# A minibinder for protein-L-isoaspartate O-methyltransferase

The starting design is a 66-residue minibinder against a eukaryotic protein-L-isoaspartate(D-aspartate) O-methyltransferase, an enzyme that helps repair aged proteins.

Target sequence: MHAIALEHLVDVIGDGSHVLDIGSGSGYLSACFAKLVGPRGKVIGVDHIEELVNTSIVNVRKQNADLLSSGRLHLFVADGRLGWPTAAPYQAIHVGAASEKLPRTLVDQLAPGGRMVIPVGAYNQQFLQIDKMPNGDIVWRNLADVKYVPLTAKSLQMNGETA

Starting design: MDYYYIPKDWEGPPDTEEEMEELLRHTEKKRGKPFSPEERKRRMERFRKDLARRRKARAEAEGKNQ

Computed backbone of the complex, before any changes:
Amino acid sequence: MHAIALEHLVDVIGDGSHVLDIGSGSGYLSACFAKLVGPRGKVIGVDHIEELVNTSIVNVRKQNADLLSSGRLHLFVADGRLGWPTAAPYQAIHVGAASEKLPRTLVDQLAPGGRMVIPVGAYNQQFLQIDKMPNGDIVWRNLADVKYVPLTAKSLQMNGETA
Amino acid sequence: MDYYYIPKDWEGPPDTEEEMEELLRHTEKKRGKPFSPEERKRRMERFRKDLARRRKARAEAEGKNQ
Repeated sequence: MHAIALEHLVDVIGDGSHVLDIGSGSGYLSACFAKLVGPRGKVIGVDHIEELVNTSIVNVRKQNADLLSSGRLHLFVADGRLGWPTAAPYQAIHVGAASEKLPRTLVDQLAPGGRMVIPVGAYNQQFLQIDKMPNGDIVWRNLADVKYVPLTAKSLQMNGETA
Repeated sequence: MDYYYIPKDWEGPPDTEEEMEELLRHTEKKRGKPFSPEERKRRMERFRKDLARRRKARAEAEGKNQ
């Protein structure tokens, strides 16, 4: 998943890009994005589980403390379904947990020319690439068939903290 | 890889052949040209395989809940 996500997002990430990482977990992928966006870019990582966010901050500080102190990388406890509008629009959005339907709130936060990668479906998901064209049209393609367990009280939802 | 243009109210991969046909027609309109009959057939065949796989997975999950 991480390798496929990086492979398909790297082409839309450049110096000064804004990147949203939903389901930031350990912080590993968020830190990778933060290195790609450069000093004028910004990465917002969100996870609904406070302990994971706290651990991710510790992890990033071990070898990449400058990403946090410079403000290039922010890691928050938040409902990922809402995105993070204050740093929108994003050149890249990564969603690391399954969504039953395409979350239009996140599509709306994509910049023209931006790309989102996201698993969509209830039981047997497709890992989709969603591109917003310069004229605002949205295109999709399937990157891989994947099997995520449906989240019962989880991670990218408004109430993910209650799991 | 096959690209498709997303209609305004699209919620995810099509669940029926009719929805897939609508998606193909929408994509042809946005492209400004129709797919060849061969390309349309190939895309529809791929969709049918994908749909069968998704429906099987759903049925297995619902059977486990009984």

The binder's N-terminal loop runs along a target strand, with Y4 and I6 making backbone hydrogen bonds to target W140 and I138. Binder W10 and P13 lie on a largely nonpolar patch around target L128 and W140, and E11 forms a salt bridge with target K101. The binder's first helix reaches target W140 and D137, and its second meets Y123, N124 and D145.

All structures and binding outcomes here are computed, and none has been measured. Substitutions always refer to binder residues.

## I6Y

The I6Y variant is predicted to bind more weakly than the starting design. Isoleucine sits against target I138, V139 and W140, whereas tyrosine leaves the binder without a reliably modelled position. Its rigid ring may be too bulky here. The substitution is dropped.

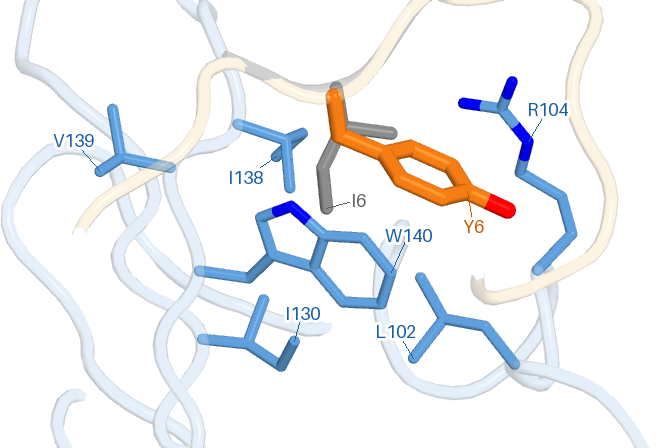
I6Y near target I138, V139 and W140, with the old side chain gray, the new one orange and target residues blue. Here and below, any dashes link polar atoms that lie close in one sampled model; the text goes by what most predictions agree on, which may be fewer bonds.

## E11V, P13W and L23F

If tested, this design is expected to come out behind the starting one. Valine gives up the salt bridge to target K101 and the backbone hydrogen bond to L102. W13 keeps proline's neighbours, and F23 still touches target W140, although binder W10 loses that contact. The missing polar bonds may matter, but no substitution can be singled out, and none is kept.

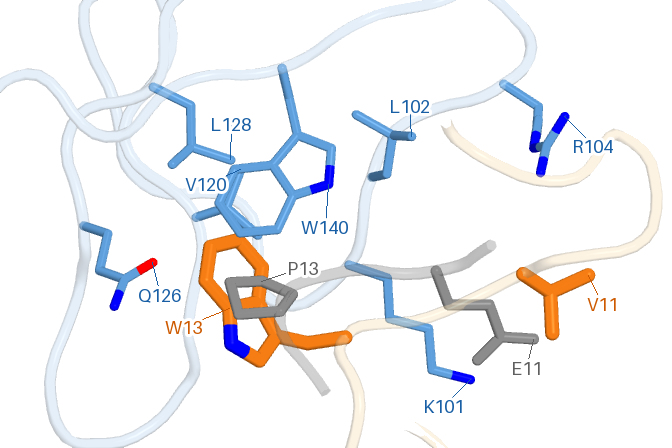
P13W and E11V near target K101, L102, Q126, L128 and W140.

## P7E

With P7E in place, predicted binding is about the same. The loop's backbone hydrogen bond from this position to target R104 disappears, and glutamate forms no salt bridge to replace it. That bond seems dispensable. Proline stays.

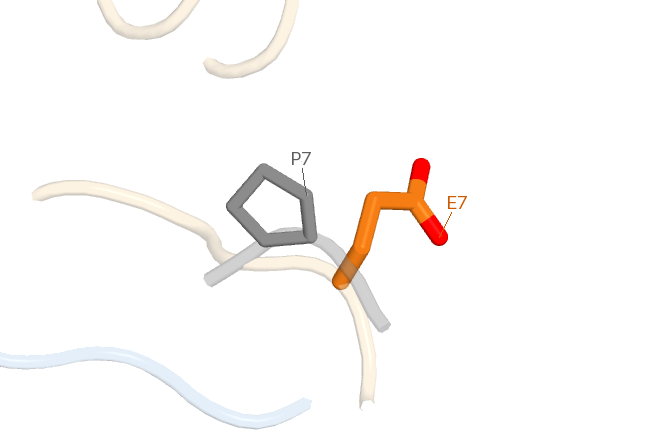
P7E, with no target residue close enough to be drawn.

## Y5R

There is reason to expect that Y5R makes binding far weaker. Tyrosine lies against target D137 and V139, between the binder residues that pair with the target strand. Arginine might seem to suit the aspartate, but no dependable bound arrangement emerges. The flat ring probably provides packing that a flexible, charged chain cannot. Tyrosine stays.

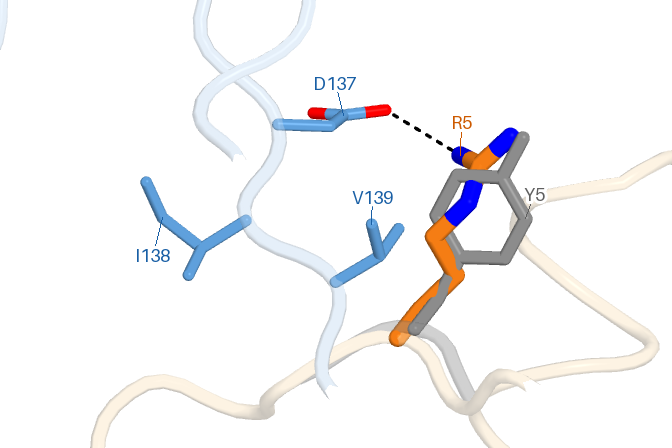
Y5R beside target D137, I138 and V139.

## R54F

Under R54F, the modelled interface becomes neither stronger nor weaker. Arginine, in the second helix, only grazes target N124, while phenylalanine rests against it. A ring on this polar residue apparently adds little, and it is not adopted.

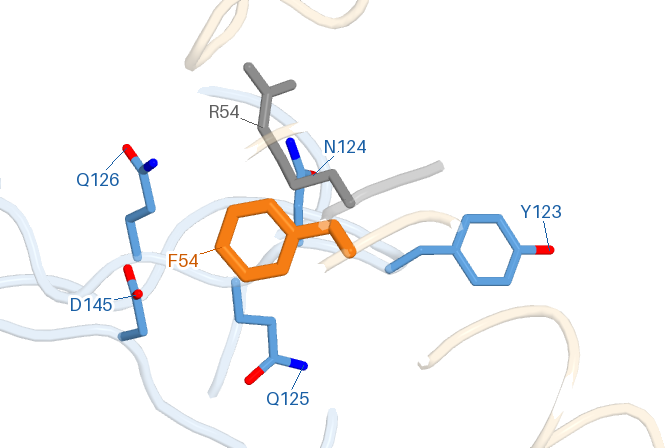
R54F near target Y123, N124, Q126 and D145.

## I6M

With I6M introduced, predicted affinity rises. Methionine keeps the backbone bond to target I138 and the packing against I138 and W140, but leaves V139. Binder P7 loses its bond to target R104, and W10 slips off L102 and W140. These losses do not explain the gain, though a flexible, unbranched chain may fit more comfortably. This becomes the best design so far.

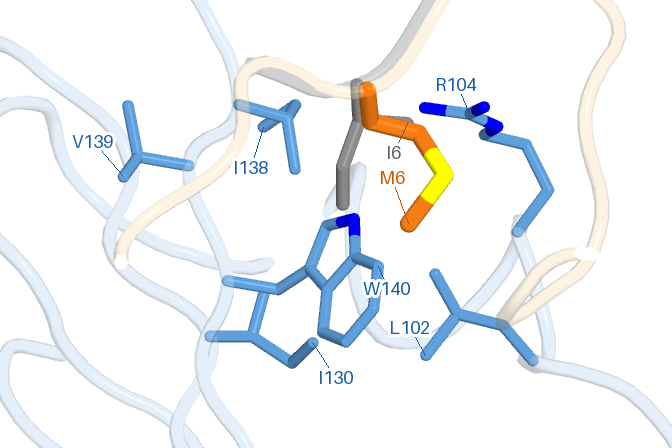
I6M among target L102, I130, I138, V139 and W140.

## K8E

The K8E variant is predicted to bind much like the best design so far. Either residue at this loop position hydrogen-bonds to target R104 through its backbone, which may be why reversing the charge matters so little. Lysine is retained.

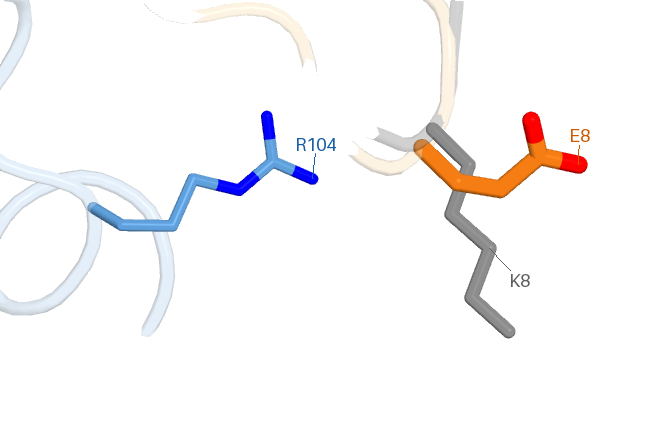
K8E beside target R104.

## R53S

In a test, R53S would be expected to finish level with the best design so far. The second helix trades a salt bridge with target D145 for a hydrogen bond to N124. Binder W10 gains packing while P13 and P14 leave target W140, so the changes may offset one another. Arginine stays.

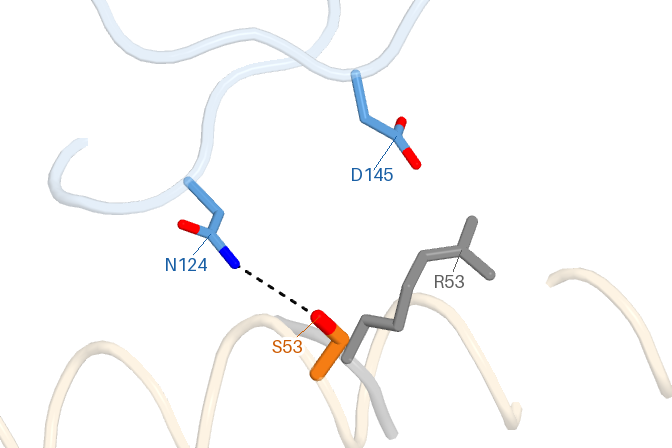
R53S near target N124 and D145.

## M1L, D2N and E11G

With these substitutions, the binder is predicted to bind less well. L1 loses methionine's contact with target R141, and N2 is as peripheral as the aspartate was. G11 keeps the backbone bond to target L102 but has no side chain to lay against K101, and may loosen the loop. Either lost contact could contribute. All three are discarded.

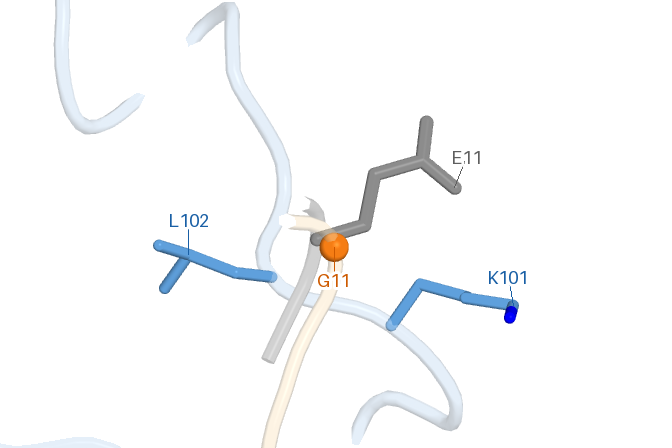
E11G beside target K101 and L102.

## M6L, T27S and D50A

Weaker binding is expected from this combination. Leucine reproduces methionine's contacts with target I138 and W140, position 27 has no lasting target contact either way, and D50A removes a negative charge close to target D145, which ought to help. The contacts therefore do not explain the result. Leucine's branching or a change within the helices could be responsible. None is carried forward.

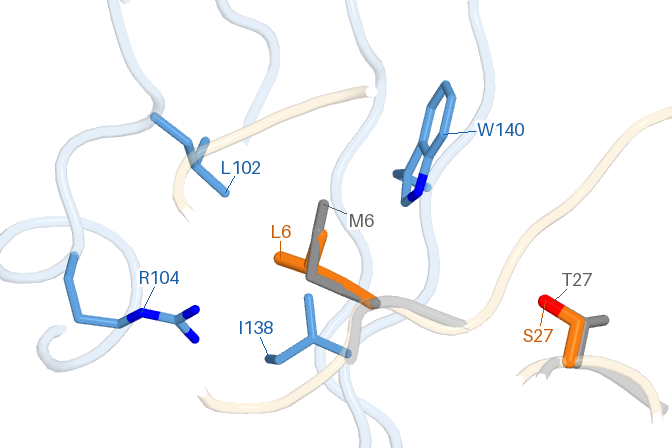
M6L and T27S, shown with target L102, R104, I138 and W140.

## Y4F

Under Y4F, the predicted strength of the interface is essentially unchanged. Phenylalanine preserves both the backbone bond and the packing with target W140, suggesting that the hydroxyl contributes little. Tyrosine is retained.

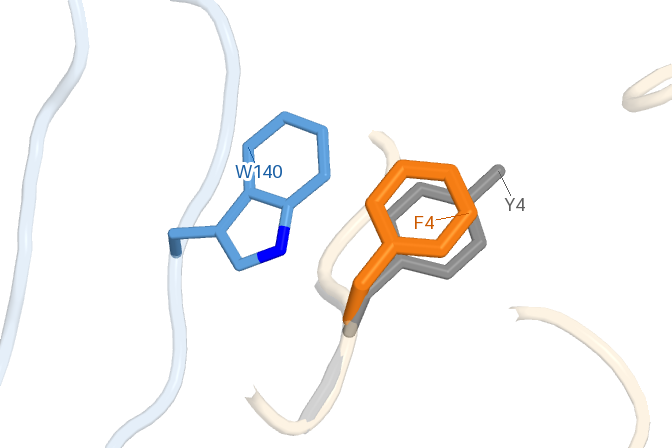
Y4F against target W140.

## W10F

Computed affinity goes up with W10F. In the best design so far, tryptophan offers only a backbone bond to target R104. Phenylalanine gives that up and settles against L102 and W140. Binder M6 also gains contact with target R104 and I130, and P7 recovers its bond to R104. The smaller ring seems to let the loop seat more closely. The best design so far now carries I6M and W10F.

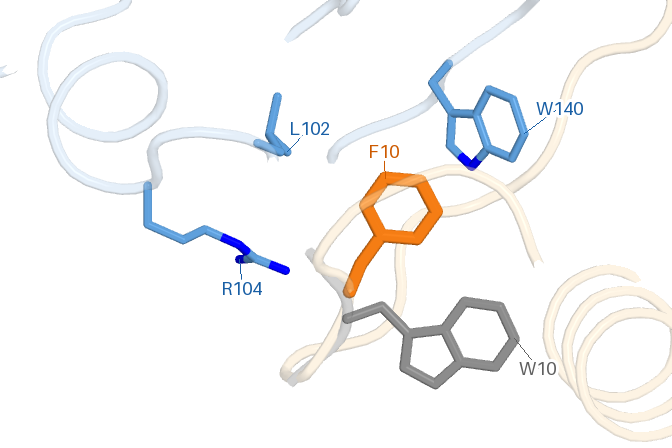
W10F near target L102, R104 and W140.

## D9L

The D9L variant is predicted to be a far weaker binder than the best design so far. Aspartate hardly reaches target R104, yet with leucine the binder has no convincing modelled placement. Direct contacts do not account for this. Aspartate may support the loop's shape or complement the nearby positive charge, and it stays.

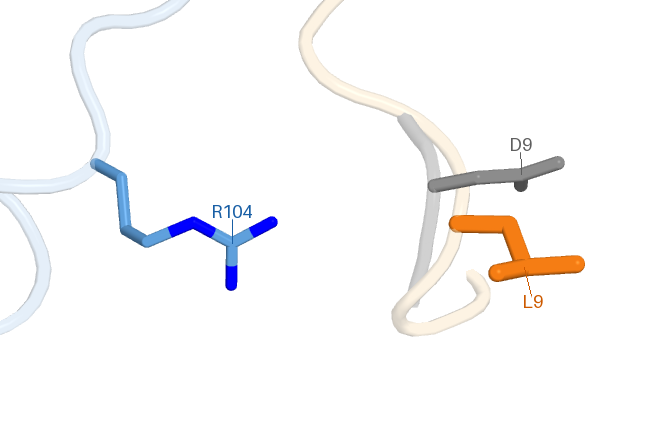
D9L near target R104.

## L23M

If tested, L23M is expected to match the best design so far. Both flexible methionine and branched leucine reach from the first helix to target W140, exchanging one nonpolar contact for a similar one. Leucine is retained.

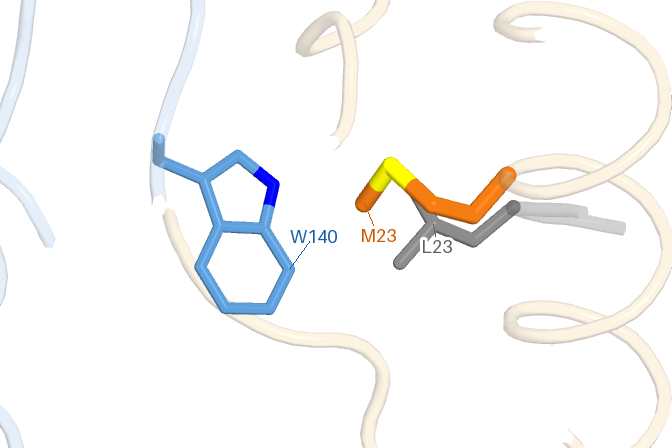
L23M beside target W140.

## F10N, E11M and E62N

With this trio in place, predicted binding is much worse. Polar N10 abandons the ring's contacts with target L102 and W140. M11 moves to target R104 and V107, losing the K101 salt bridge and the L102 backbone bond. Position 62 loses only a marginal touch on target Y123. The loop changes are the likelier causes, but their effects cannot be separated. None is kept.

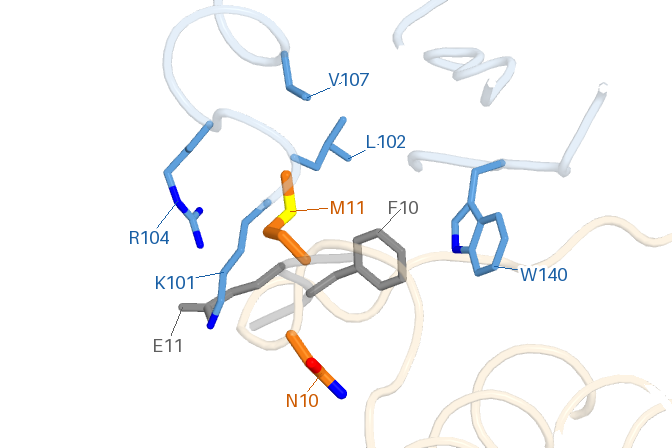
E11M and F10N near target K101, L102, R104, V107 and W140.

## R54A

There is reason to expect that R54A leaves binding about where it is. Arginine now lies against target N124 and Q126, and alanine keeps only N124. Together with R54F, this suggests a tolerant position. Arginine stays.

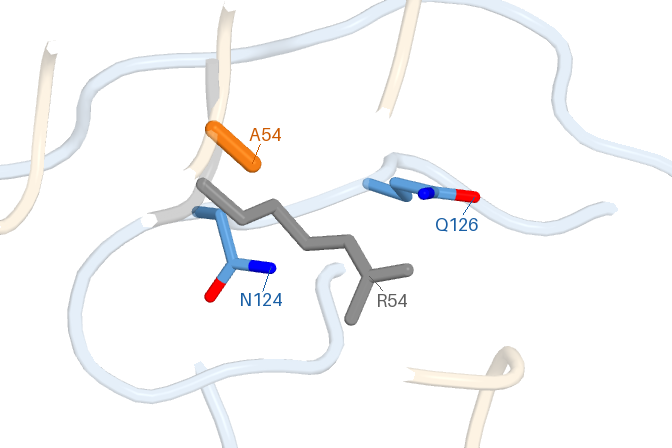
R54A near target N124 and Q126.

## L23A

Under L23A, the modelled interface is about as strong as before. Alanine is too short to maintain leucine's contact with target W140, while binder R54 gains a hydrogen bond to target Q126 and a salt bridge with D145. Either the lost contact is minor or these gains compensate. The substitution is not adopted.

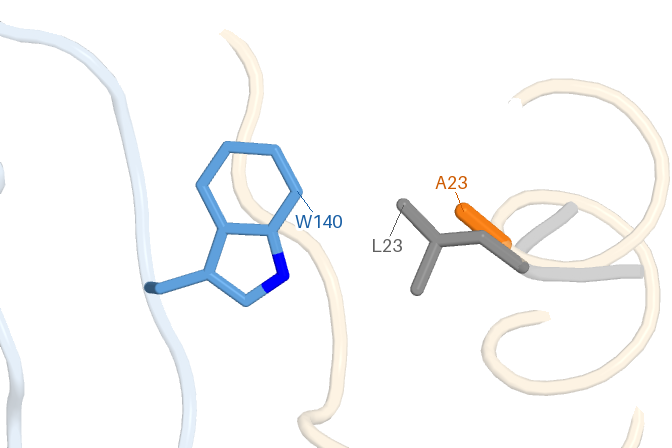
L23A near target W140.

## P13S

With P13S introduced, predicted affinity falls sharply. Proline nestles against target Q126, L128 and W140, while serine offers just a hydrogen bond to Q126. Binder M6 and P7 also lose their contacts with target R104. Proline probably both covers the nonpolar patch and stiffens the loop, and it stays.

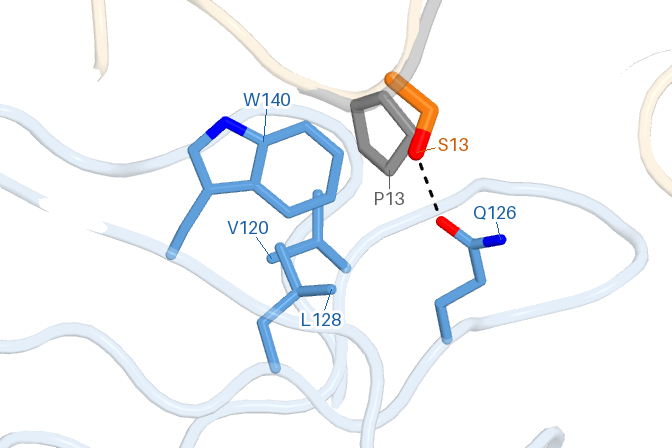
P13S among target V120, Q126, L128 and W140.

## L23M, H26Y and K30H

This variant is predicted to bind more strongly than the best design so far. In the first helix, M23 still touches target W140, position 26 remains without a lasting target contact, and H30 gives up lysine's salt bridge with target D137. Elsewhere, binder Y5 gains contact with target M133, and R54 forms a salt bridge with D145.

L23M alone made little difference, so the gain probably involves H26Y, K30H or the combination, perhaps through a shift in how the helix supports the loop. All three are carried forward.

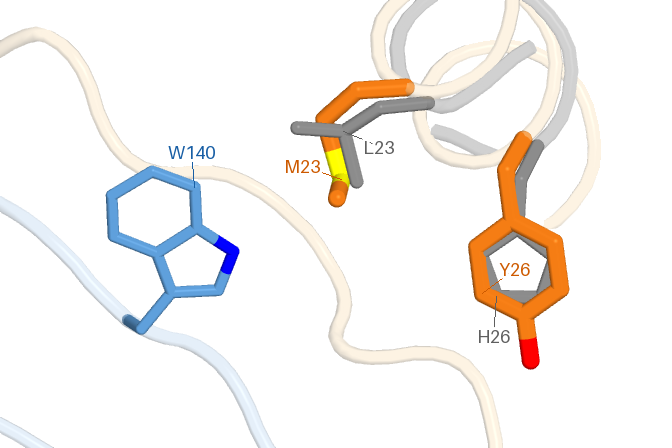
L23M and H26Y, shown with target W140.

## The final design

The best design overall carries I6M, W10F, L23M, H26Y and K30H. It is predicted to bind far better than the starting design, and its interface is modelled with confidence.

Final design: MDYYYMPKDFEGPPDTEEEMEEMLRYTEKHRGKPFSPEERKRRMERFRKDLARRRKARAEAEGKNQ

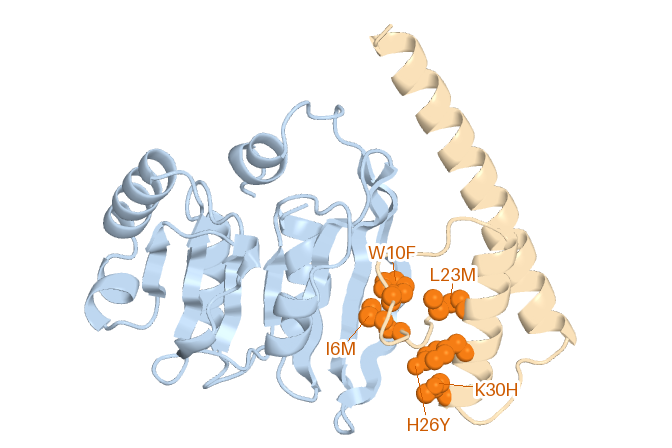
The whole final complex, with the target pale blue, the binder pale orange and side chains that differ from the start as orange spheres.

## What this target wants from a binder

The predictions favor a loop that pairs its backbone with target I138 and W140 and gathers nonpolar side chains around W140, L102 and L128. At binder position 4, either tyrosine or phenylalanine serves. Position 5 favors tyrosine over arginine, and position 6 favors flexible methionine over isoleucine or bulky tyrosine. Alongside M6, phenylalanine suits position 10 better than tryptophan.

The predictions also favor keeping P13 on the nonpolar patch and keeping D9, despite its minimal contact. E11, facing target K101, is worth preserving too: every design replacing it is predicted to bind worse, although each carries other substitutions.

Binder positions 7, 8, 23, 53 and 54 tolerate the single substitutions tried, and the salt bridges from K30 and R53 appear dispensable. The clearest things to avoid, according to the predictions, are in the loop: arginine at 5, tyrosine at 6, leucine at 9 and serine at 13.